A binder at this site on N-(5'-phosphoribosyl)anthranilate isomerase from Aneurinibacillus faces a problem of mixed chemistry. The surface is mostly loops, where greasy valine, proline and methionine side chains lie among polar groups, acids and a run of arginines. Covering the nonpolar parts also risks stripping water from polar neighbors, which then need new partners.

The target sequence is: MKAKLKICGITEEDTLQQMAAERLVPDQIGFVFAPSRRRIEPEQWGALASHIPAGAKAAGVFVNPSLEEIDAVFREQPLAIVQLHGMESAAFCKAVKDKFHCRITKAVGLSMEGKDDIAELAPYSEIIDMLLLDTAIPGQSGGTGRTFDWERIAPYRSWCHEHGVELFVAGGIHAGNAVELLAGHKPDGIDLSSGVETDGRKDLNKIRTLIERMNAYEHRDSL

The starting design, a helical minibinder of 63 residues, is: FSFDVNKLAEELSLEQLAQYHKDKVKEGKMDEEMQMVFKSELRFFFQDEMDKYEEVIRLIKQN

Predicted starting complex, target first:
């Protein structure tokens, strides 16, 4: 099964146009409406939406939104996916799905203490379509100190498999480590933002390199 | 009372950001739920710079 790619935090029409021209088409393109250096307004989303390359699905990223905040985005252009990256309840996720007829990604930040409580996912099991693990980016520690560990993925992957949910992993992923993640831990998809940027802007060369490495990995397996 | 994490995090140092939170709690403007919302939005803002998020959380916890 081919791993999926999400490129998150697109803010410029030119980036989308260049991706389309080079046929660099991820499975999802993320647009951020939450507090972020990459935040866009609903009006900007309206302008960006027409430039999304065919084959990519638009994901809107929110943190603790109201239904009205999401509605303002949908009034400009629909989203295929709503990503809820805050403390949103399963009931709120269901309310969004019912109102907007979209797929739901629920993002979960992994505990810095290394304790994972898979049972807390149970309320989401028949509501969400995707689970996104927001892994911490390791700090500079003099060699070996990671704040958490991709070995923690396995229990979440098992839960997702049992419930027909796709697992995405985000946090610190770039062309240099993406294949290690895919080969070693087998998420259903990966989500990149800063890992394909230069000076805070999307870098087409980095996007191209990432996609080429992912494709080479999939082709080498001769599935 | 409301806050704009995007504006606060862009304009304030980590120390000032933690002090803002502590001041609003002391003033009675942030109940427990608002404190959790503030921290979850800040975590998302610093998702690529988690050392900064952790430092703000550490500073908030200092008496």
């Amino acid at each position: 099964m081919k791993a999926k790619l999400k490129i998150c935090g697109i803010t410029e029409e030119d980036t989308l146009q260049q991706m389309a021209a080079e046929r660099l088409v991820p499975d999802q393109i993320g647009f951020v409406f939450a507090p972020s250096r990459r935040r866009i307004e609903p009006e900007q989303w309206g302008a960006l939406a027409s430039h999304i390359p065919a084959g990519a699905k638009a994901a809107g990223v929110f943190v603790n939104p109201s239904l009205e905040e999401i509605d303002a985005v949908f009034r400009e252009q629909p989203l295929a996916i709503v990503q809820l990256h805050g403390m949103e309840s399963a009931a709120f996720c269901k309310a969004v799905k019912d109102k907007f007829h979209c797929r739901i990604t629920k993002a979960v930040g992994l505990s810095m203490e290394g304790k994972d409580d898979i049972a807390e996912l149970a309320p989401y099991s028949e509501i969400i379509d995707m689970l996104l693990l927001d892994t911490a980016i390791p700090g500079q520690s003099g060699g070996t100190g990671r704040t958490f560990d991709w070995e923690r993925i396995a229990p979440y992957r098992s839960w997702c498999h049992e419930h027909g949910v796709e697992l995405f992993v985000a946090g610190g992923i770039h062309a240099g480590n993406a294949v290690e993640l895919l080969a070693g831990h087998k998420p259903d998809g990966i989500d990149l933002s800063s890992g394909v940027e230069t000076d805070g802007r999307k870098d087409l060369n980095k996007i191209r390199t990432l996609i080429e490495r992912m494709n080479a990995y999939e082709h080498r397996d001769s599935l | 009372f409301s806050f704009d994490v995007n504006k606060l995090a862009e304009e304030l140092s980590l120390e000032q950001l933690a002090q803002y939170h502590k001041d609003k709690v002391k003033e009675g403007k942030m109940d427990e739920e608002m404190q959790m919302v503030f921290k979850s939005e800040l975590r998302f803002f610093f998702q690529d710079e988690m050392d900064k998020y952790e430092e703000v959380i550490r500073l908030i916890k200092q008496n």

All structures here are computed, and the effect of each swap is inferred from the predicted interface rather than measured. Swaps always refer to binder residues and are made on the incumbent, the best design so far.

## Design 1

Q: Binder Asn6, in helix 1, rests on target Pro35 and hydrogen-bonds to the backbone of target Ser36. Is the N6Q variant expected to keep, gain or lose binding?

A: It is expected to lose a great deal, and no reliable binding arrangement emerges. Glutamine has the same amide, but its extra carbon may carry that group past its backbone partner.

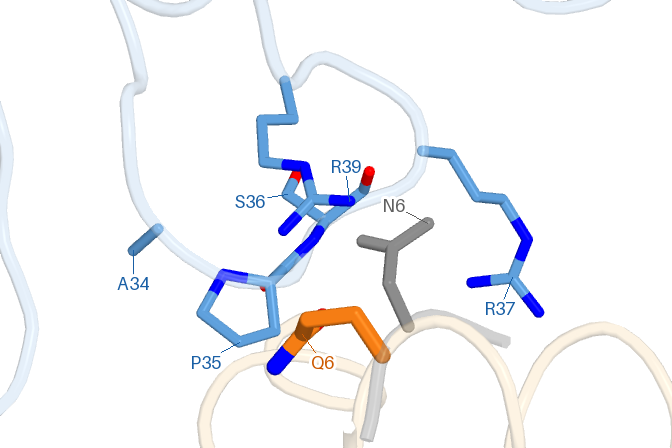
N6Q overlaid on the incumbent's pose near target Pro35 and Ser36, with the old side chain gray, the new one orange and target residues blue. Here and below, any dashes link polar atoms that lie close in one sampled model; a bond that most other predictions lack is treated as absent in the text.

## Design 2

Q: Binder Arg43, in helix 3, lies against target Gly109 and forms a salt bridge with target Asp134. Is R43F deleterious to binding?

A: Yes, it is predicted to be severely deleterious, and the binder's placement becomes uncertain. Phenylalanine cannot pair with an acid, and its rigid ring may fit poorly where a flexible chain lay.

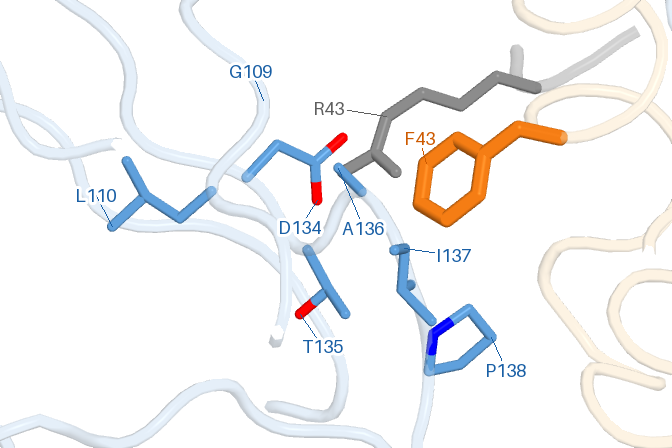
R43F beside target Gly109, Leu110 and Asp134.

## Design 3

Q: Binder Ser40, in helix 3, hydrogen-bonds to target Asn64 and touches target Met87. How would S40R change the interaction?

A: It is expected to weaken it sharply, leaving no well-defined complex. Serine makes its hydrogen bonds at close quarters, and arginine probably needs more room than this spot offers.

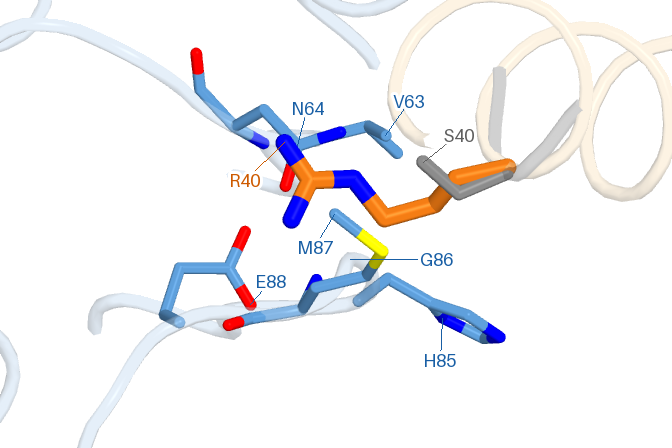
S40R overlaid on the incumbent's pose near target Asn64 and Met87.

## Design 4

Q: Binder Asn6 touches target Pro35 and bonds to the backbone of target Ser36. Does N6L strengthen or weaken the complex?

A: It greatly weakens the modelled complex, which no longer has a trustworthy geometry. Leucine is close to asparagine in size, but its side chain cannot hydrogen-bond. Together with N6Q, this suggests that both polarity and reach matter.

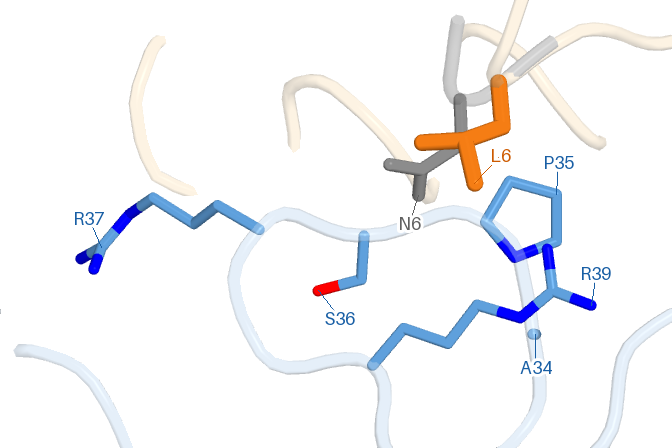
N6L beside target Pro35 and Ser36.

## Design 5

Q: Binder Met36, in helix 3, leans on target Met87. Were the binder to carry M36Q, how would it fare relative to the incumbent?

A: It is predicted to fare better, and it becomes the incumbent. Gln36 still meets target Met87, while binder Phe44 gains contact with target Ser36 and binder Met50 with target Pro138. Glutamine offers similar length with a polar tip, but the unchanged local contact does not explain the gain.

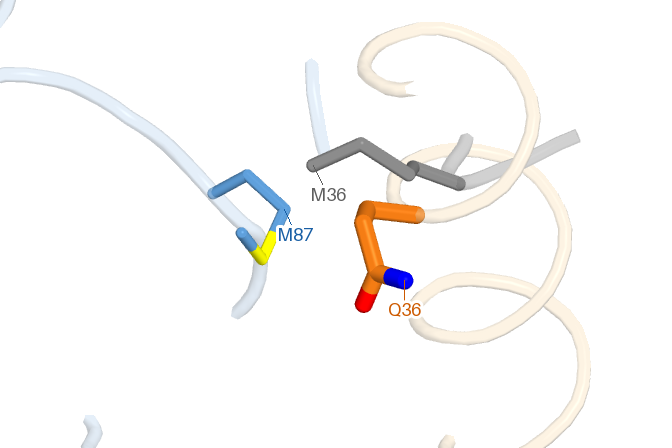
M36Q beside target Met87.

## Design 6

Q: With Gln36 in place, binder Asn6 retains its contact with target Pro35 and its bond to the target's Ser36 backbone. Should we now expect N6Q to keep, gain or lose binding?

A: Again it is predicted to lose heavily, with no dependable docking. The repeat supports the idea that this hydrogen bond needs the shorter amide.

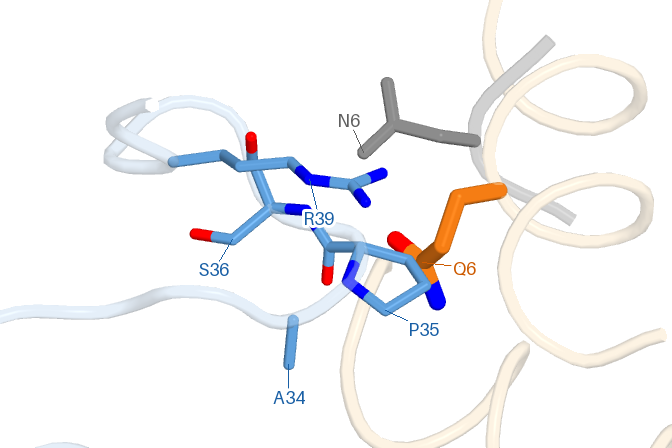
N6Q overlaid on the incumbent's pose near target Ala34, Pro35 and Ser36.

## Design 7

Q: Binder Val5, in helix 1, sits against target Pro35. Is V5Y deleterious to binding?

A: Yes, strongly so in the prediction, which cannot place the binder with confidence. Aromatic rings often stack well on proline, but tyrosine may be too bulky for a space that suits valine.

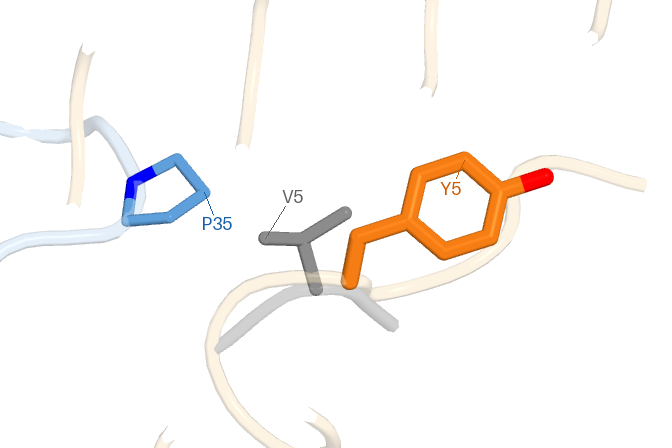
V5Y overlaid on the incumbent's pose near target Pro35.

## Design 8

Q: Binder Phe44, in helix 3, nestles among target Val32, Ala34, Ser36, Val61, Val63 and His85. How would F44L change the interaction?

A: It would weaken the predicted interaction drastically, and no clear binding mode remains. Leucine is hydrophobic too, but is probably too small to fill this largely nonpolar pocket as a flat ring does.

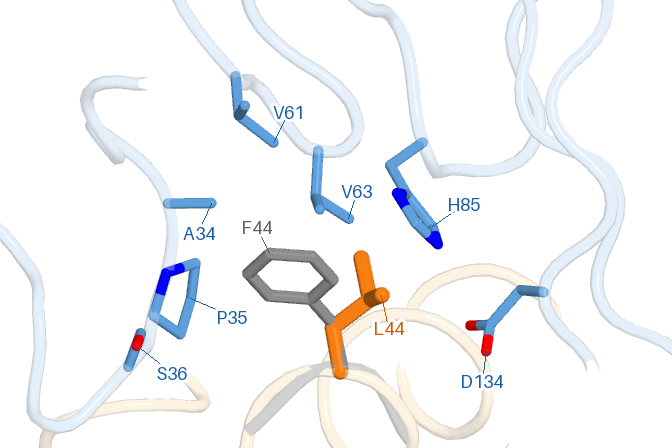
F44L overlaid on the incumbent's pose near target Val61, Val63 and His85.

## Design 9

Q: Binder Phe44 occupies that same pocket, lined by the target's valines and His85. Does F44M strengthen or weaken the complex?

A: It weakens the computed complex severely, leaving its geometry unresolved. Methionine is flexible where leucine is branched, yet neither substitutes for the ring, so the pocket seems to select for aromatic shape as well as greasiness.

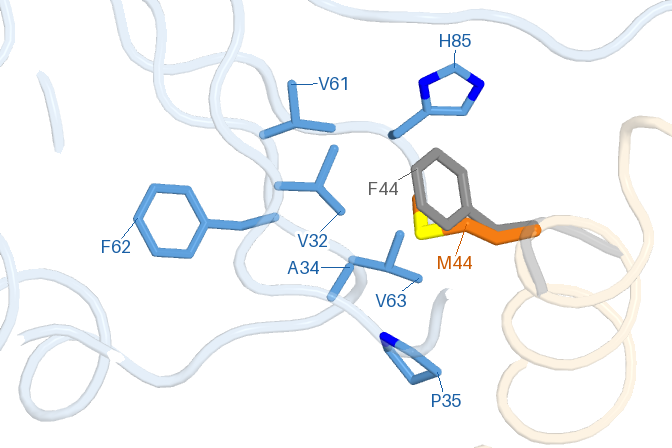
F44M overlaid on the incumbent's pose near target Val32, Val61, Val63 and His85.

## Design 10

Q: Binder His21, in helix 2, has no consistent target contact. In helix 3, binder Val37 touches target Asn64 and binder Glu41 touches target Val63. How would a binder carrying H21F+V37K+E41Q compare with the incumbent?

A: It is predicted to bind better, and all three swaps carry forward. Lys37 stays against target Asn64 and adds a salt bridge to target Glu69. Gln41 touches target Pro35 and Val63 and hydrogen-bonds to the latter's backbone, while Phe21 finds no lasting partner on the target. Elsewhere, binder Asp4 pairs with target Arg39, and binder Ser40 loses contact with target Met87. The new polar pairings plausibly help, though no single swap can be credited.

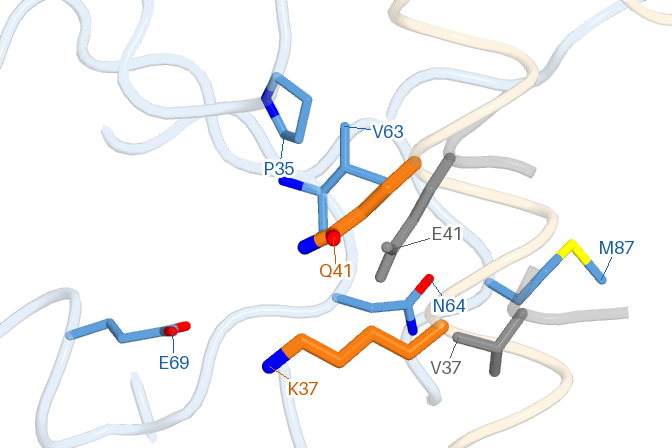
V37K+E41Q near target Pro35, Val63, Asn64 and Glu69.

## Design 11

Q: Binder Gln36 meets target Met87, binder Gln41 touches target Pro35 and bonds to target Val63, and the binder's loop residue Asp48 pairs with target Arg38. Is Q36M+Q41V+D48N expected to keep, gain or lose binding?

A: It is expected to lose much of it, with no credible arrangement to inspect. Valine's side chain cannot hydrogen-bond, and asparagine lacks the charge for a salt bridge. Either could matter, but the swaps are not separated here.

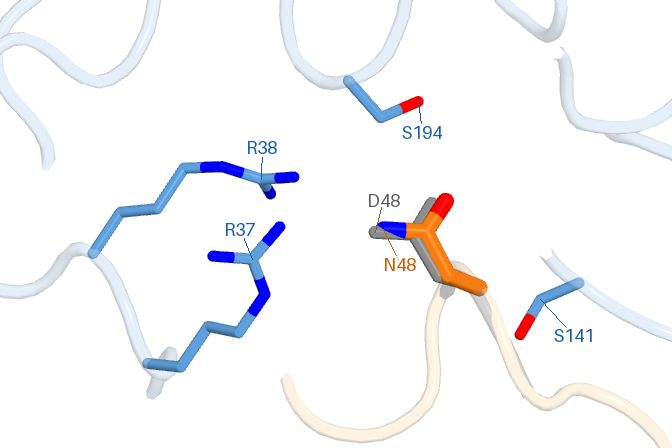
D48N overlaid on the incumbent's pose near target Arg37, Arg38 and Ser194.

## Design 12

Q: Binder Lys37 touches target Asn64 and pairs with target Glu69, binder Ser40 bonds to that same Asn64, and binder Glu54, in helix 4, rests on target Pro138. Is K37R+S40N+E54Q deleterious to binding?

A: Yes, the predicted loss is large. Binder Arg37 still touches target Asn64 but loses the salt bridge, although its charge is unchanged. Asn40 and Gln54 preserve their predecessors' contacts, and binder Glu49 gains a salt bridge to target Arg37. The missing link to target Glu69 may contribute, as may extra bulk at binder position 40.

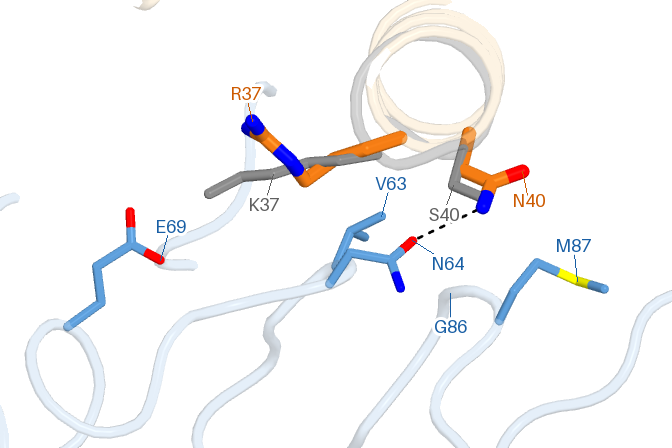
K37R+S40N near target Asn64, Glu69 and Met87.

## Design 13

Q: The binder's loop residue Asp4 pairs with target Arg39, its Asn6 engages target Pro35 and Ser36, and its Phe44 fills the valine-lined pocket. How would D4E+N6P+F44K change the interaction?

A: It is predicted to weaken it greatly, and the binder finds no convincing position. Proline removes the amide and can distort a helix, while lysine would bring a charge into nonpolar surroundings. Both are plausible causes, and the effect of the longer acid is unknown.

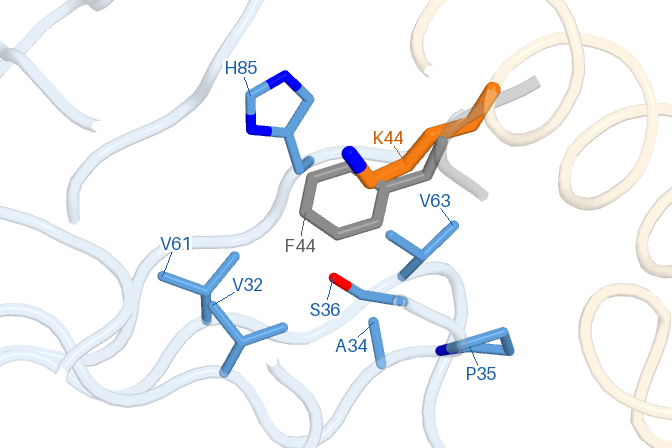
F44K overlaid on the incumbent's pose near target Val32, Val61, Val63 and His85.

## Design 14

Q: Binder Gln36 contacts target Met87, and binder Arg43 now only grazes target Gly109, Leu110 and Thr135. The binder's loop residue Glu49 has no regular partner on the target. Does Q36I+R43V+E49K strengthen or weaken the complex?

A: It weakens the modelled complex markedly, and the binder shifts. Ile36 still meets target Met87, Val43 brushes target Ala136, and Lys49 remains unengaged. Binder Asp48 gains a hydrogen bond to the backbone of target Arg37, while binder Phe44 loses target Ser36. Two beta-branched residues might unsettle helix 3, but the contacts identify no single cause.

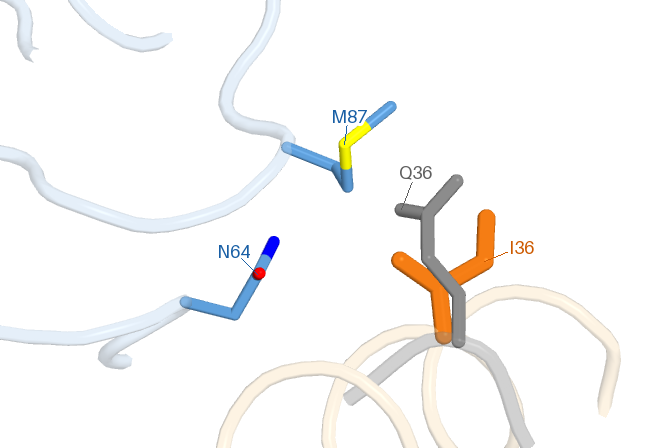
Q36I beside target Asn64 and Met87.

## Design 15

Q: Binder Phe45, in helix 3, lies against target Pro35 and Ser36. Were the binder to carry F45Y, how would it fare?

A: It is expected to bind about on par with the incumbent, which stays. Tyr45 keeps both contacts, and binder Arg43 regains its salt bridge to target Asp134. The ring probably does the packing, with room to spare for a hydroxyl.

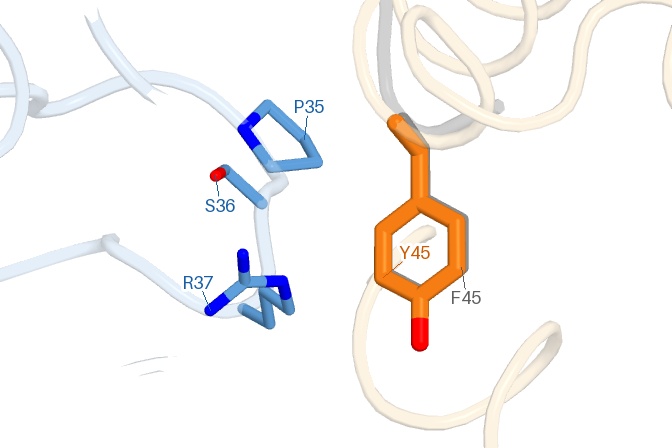
F45Y beside target Pro35, Ser36 and Arg37.

## Design 16

Q: Binder Gln36 rests on target Met87. Is Q36M, which restores the starting residue, expected to keep, gain or lose binding?

A: It is expected to keep it, and the incumbent retains Gln36. Met36 touches the same target residue, so glutamine's earlier advantage seems to depend on the surrounding sequence. This also points to Q41V, D48N or both as the likelier source of the loss in design 11.

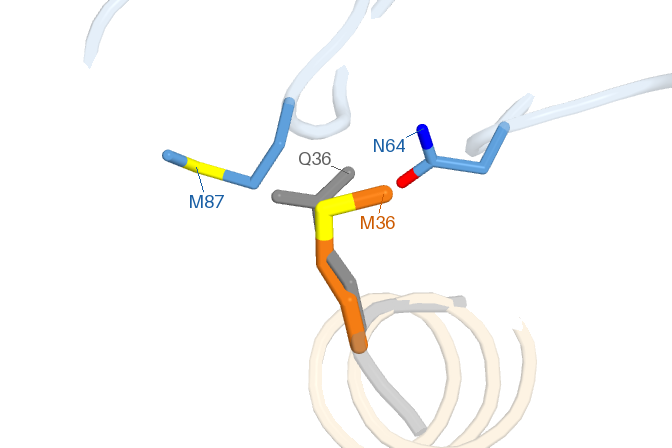
Q36M beside target Asn64 and Met87.

## Design 17

Q: Binder Lys37 engages target Asn64 and Glu69, binder Gln41 meets target Pro35 and Val63, and binder Glu54 touches target Pro138. Is K37N+Q41L+E54Y deleterious to binding?

A: Yes, it is predicted to be highly deleterious, with no reliable complex. Asparagine cannot form the salt bridge, leucine cannot replace the hydrogen bond to the target backbone, and tyrosine adds bulk. Any of these could contribute.

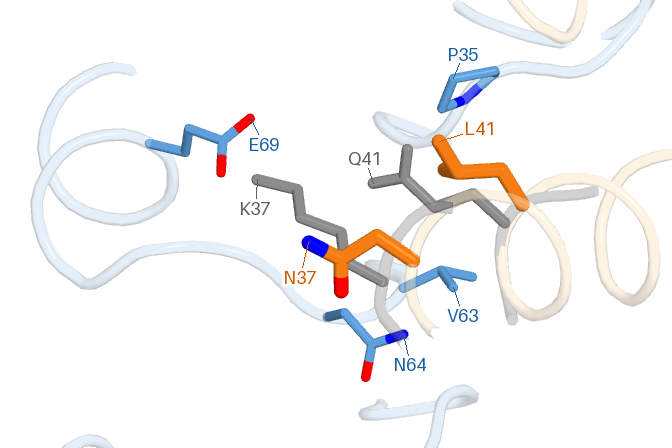
K37N+Q41L overlaid on the incumbent's pose near target Pro35, Val63, Asn64 and Glu69.

## What the target wants

The best overall is design 10, which carries H21F+M36Q+V37K+E41Q. Its interface is modelled with confidence, and it is predicted to bind far better than the starting design.

Its sequence is: FSFDVNKLAEELSLEQLAQYFKDKVKEGKMDEEMQQKFKSQLRFFFQDEMDKYEEVIRLIKQN

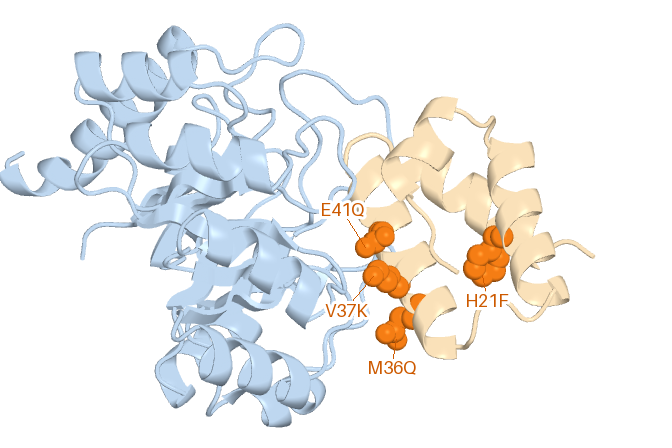
The final complex, with the target pale blue, the binder pale orange and the side chains that differ from the start as orange spheres.

The predictions favor a binder anchored by Phe44 in the pocket around target Val32, Val61, Val63 and His85. Along target Pro35 and Ser36, they favor a compact Val5, the short amide of Asn6 and an aromatic ring at binder position 45, either phenylalanine or tyrosine.

Around that core, they favor polar side chains of suitable reach: a small Ser40 for target Asn64, Lys37 for target Glu69, Gln41 for the backbone of target Val63, and Asp4 and Asp48 for target Arg39 and Arg38. Except at Ser40, this support comes only from combined swaps. Binder position 36 accepts glutamine or methionine in the final setting.

The predictions disfavor aliphatic replacements for Phe44, a longer or nonpolar residue at position 6, bulky residues at positions 5 and 40, and phenylalanine in place of Arg43. Even a conservative swap deserves caution here, since length and shape appear to matter as much as chemical class.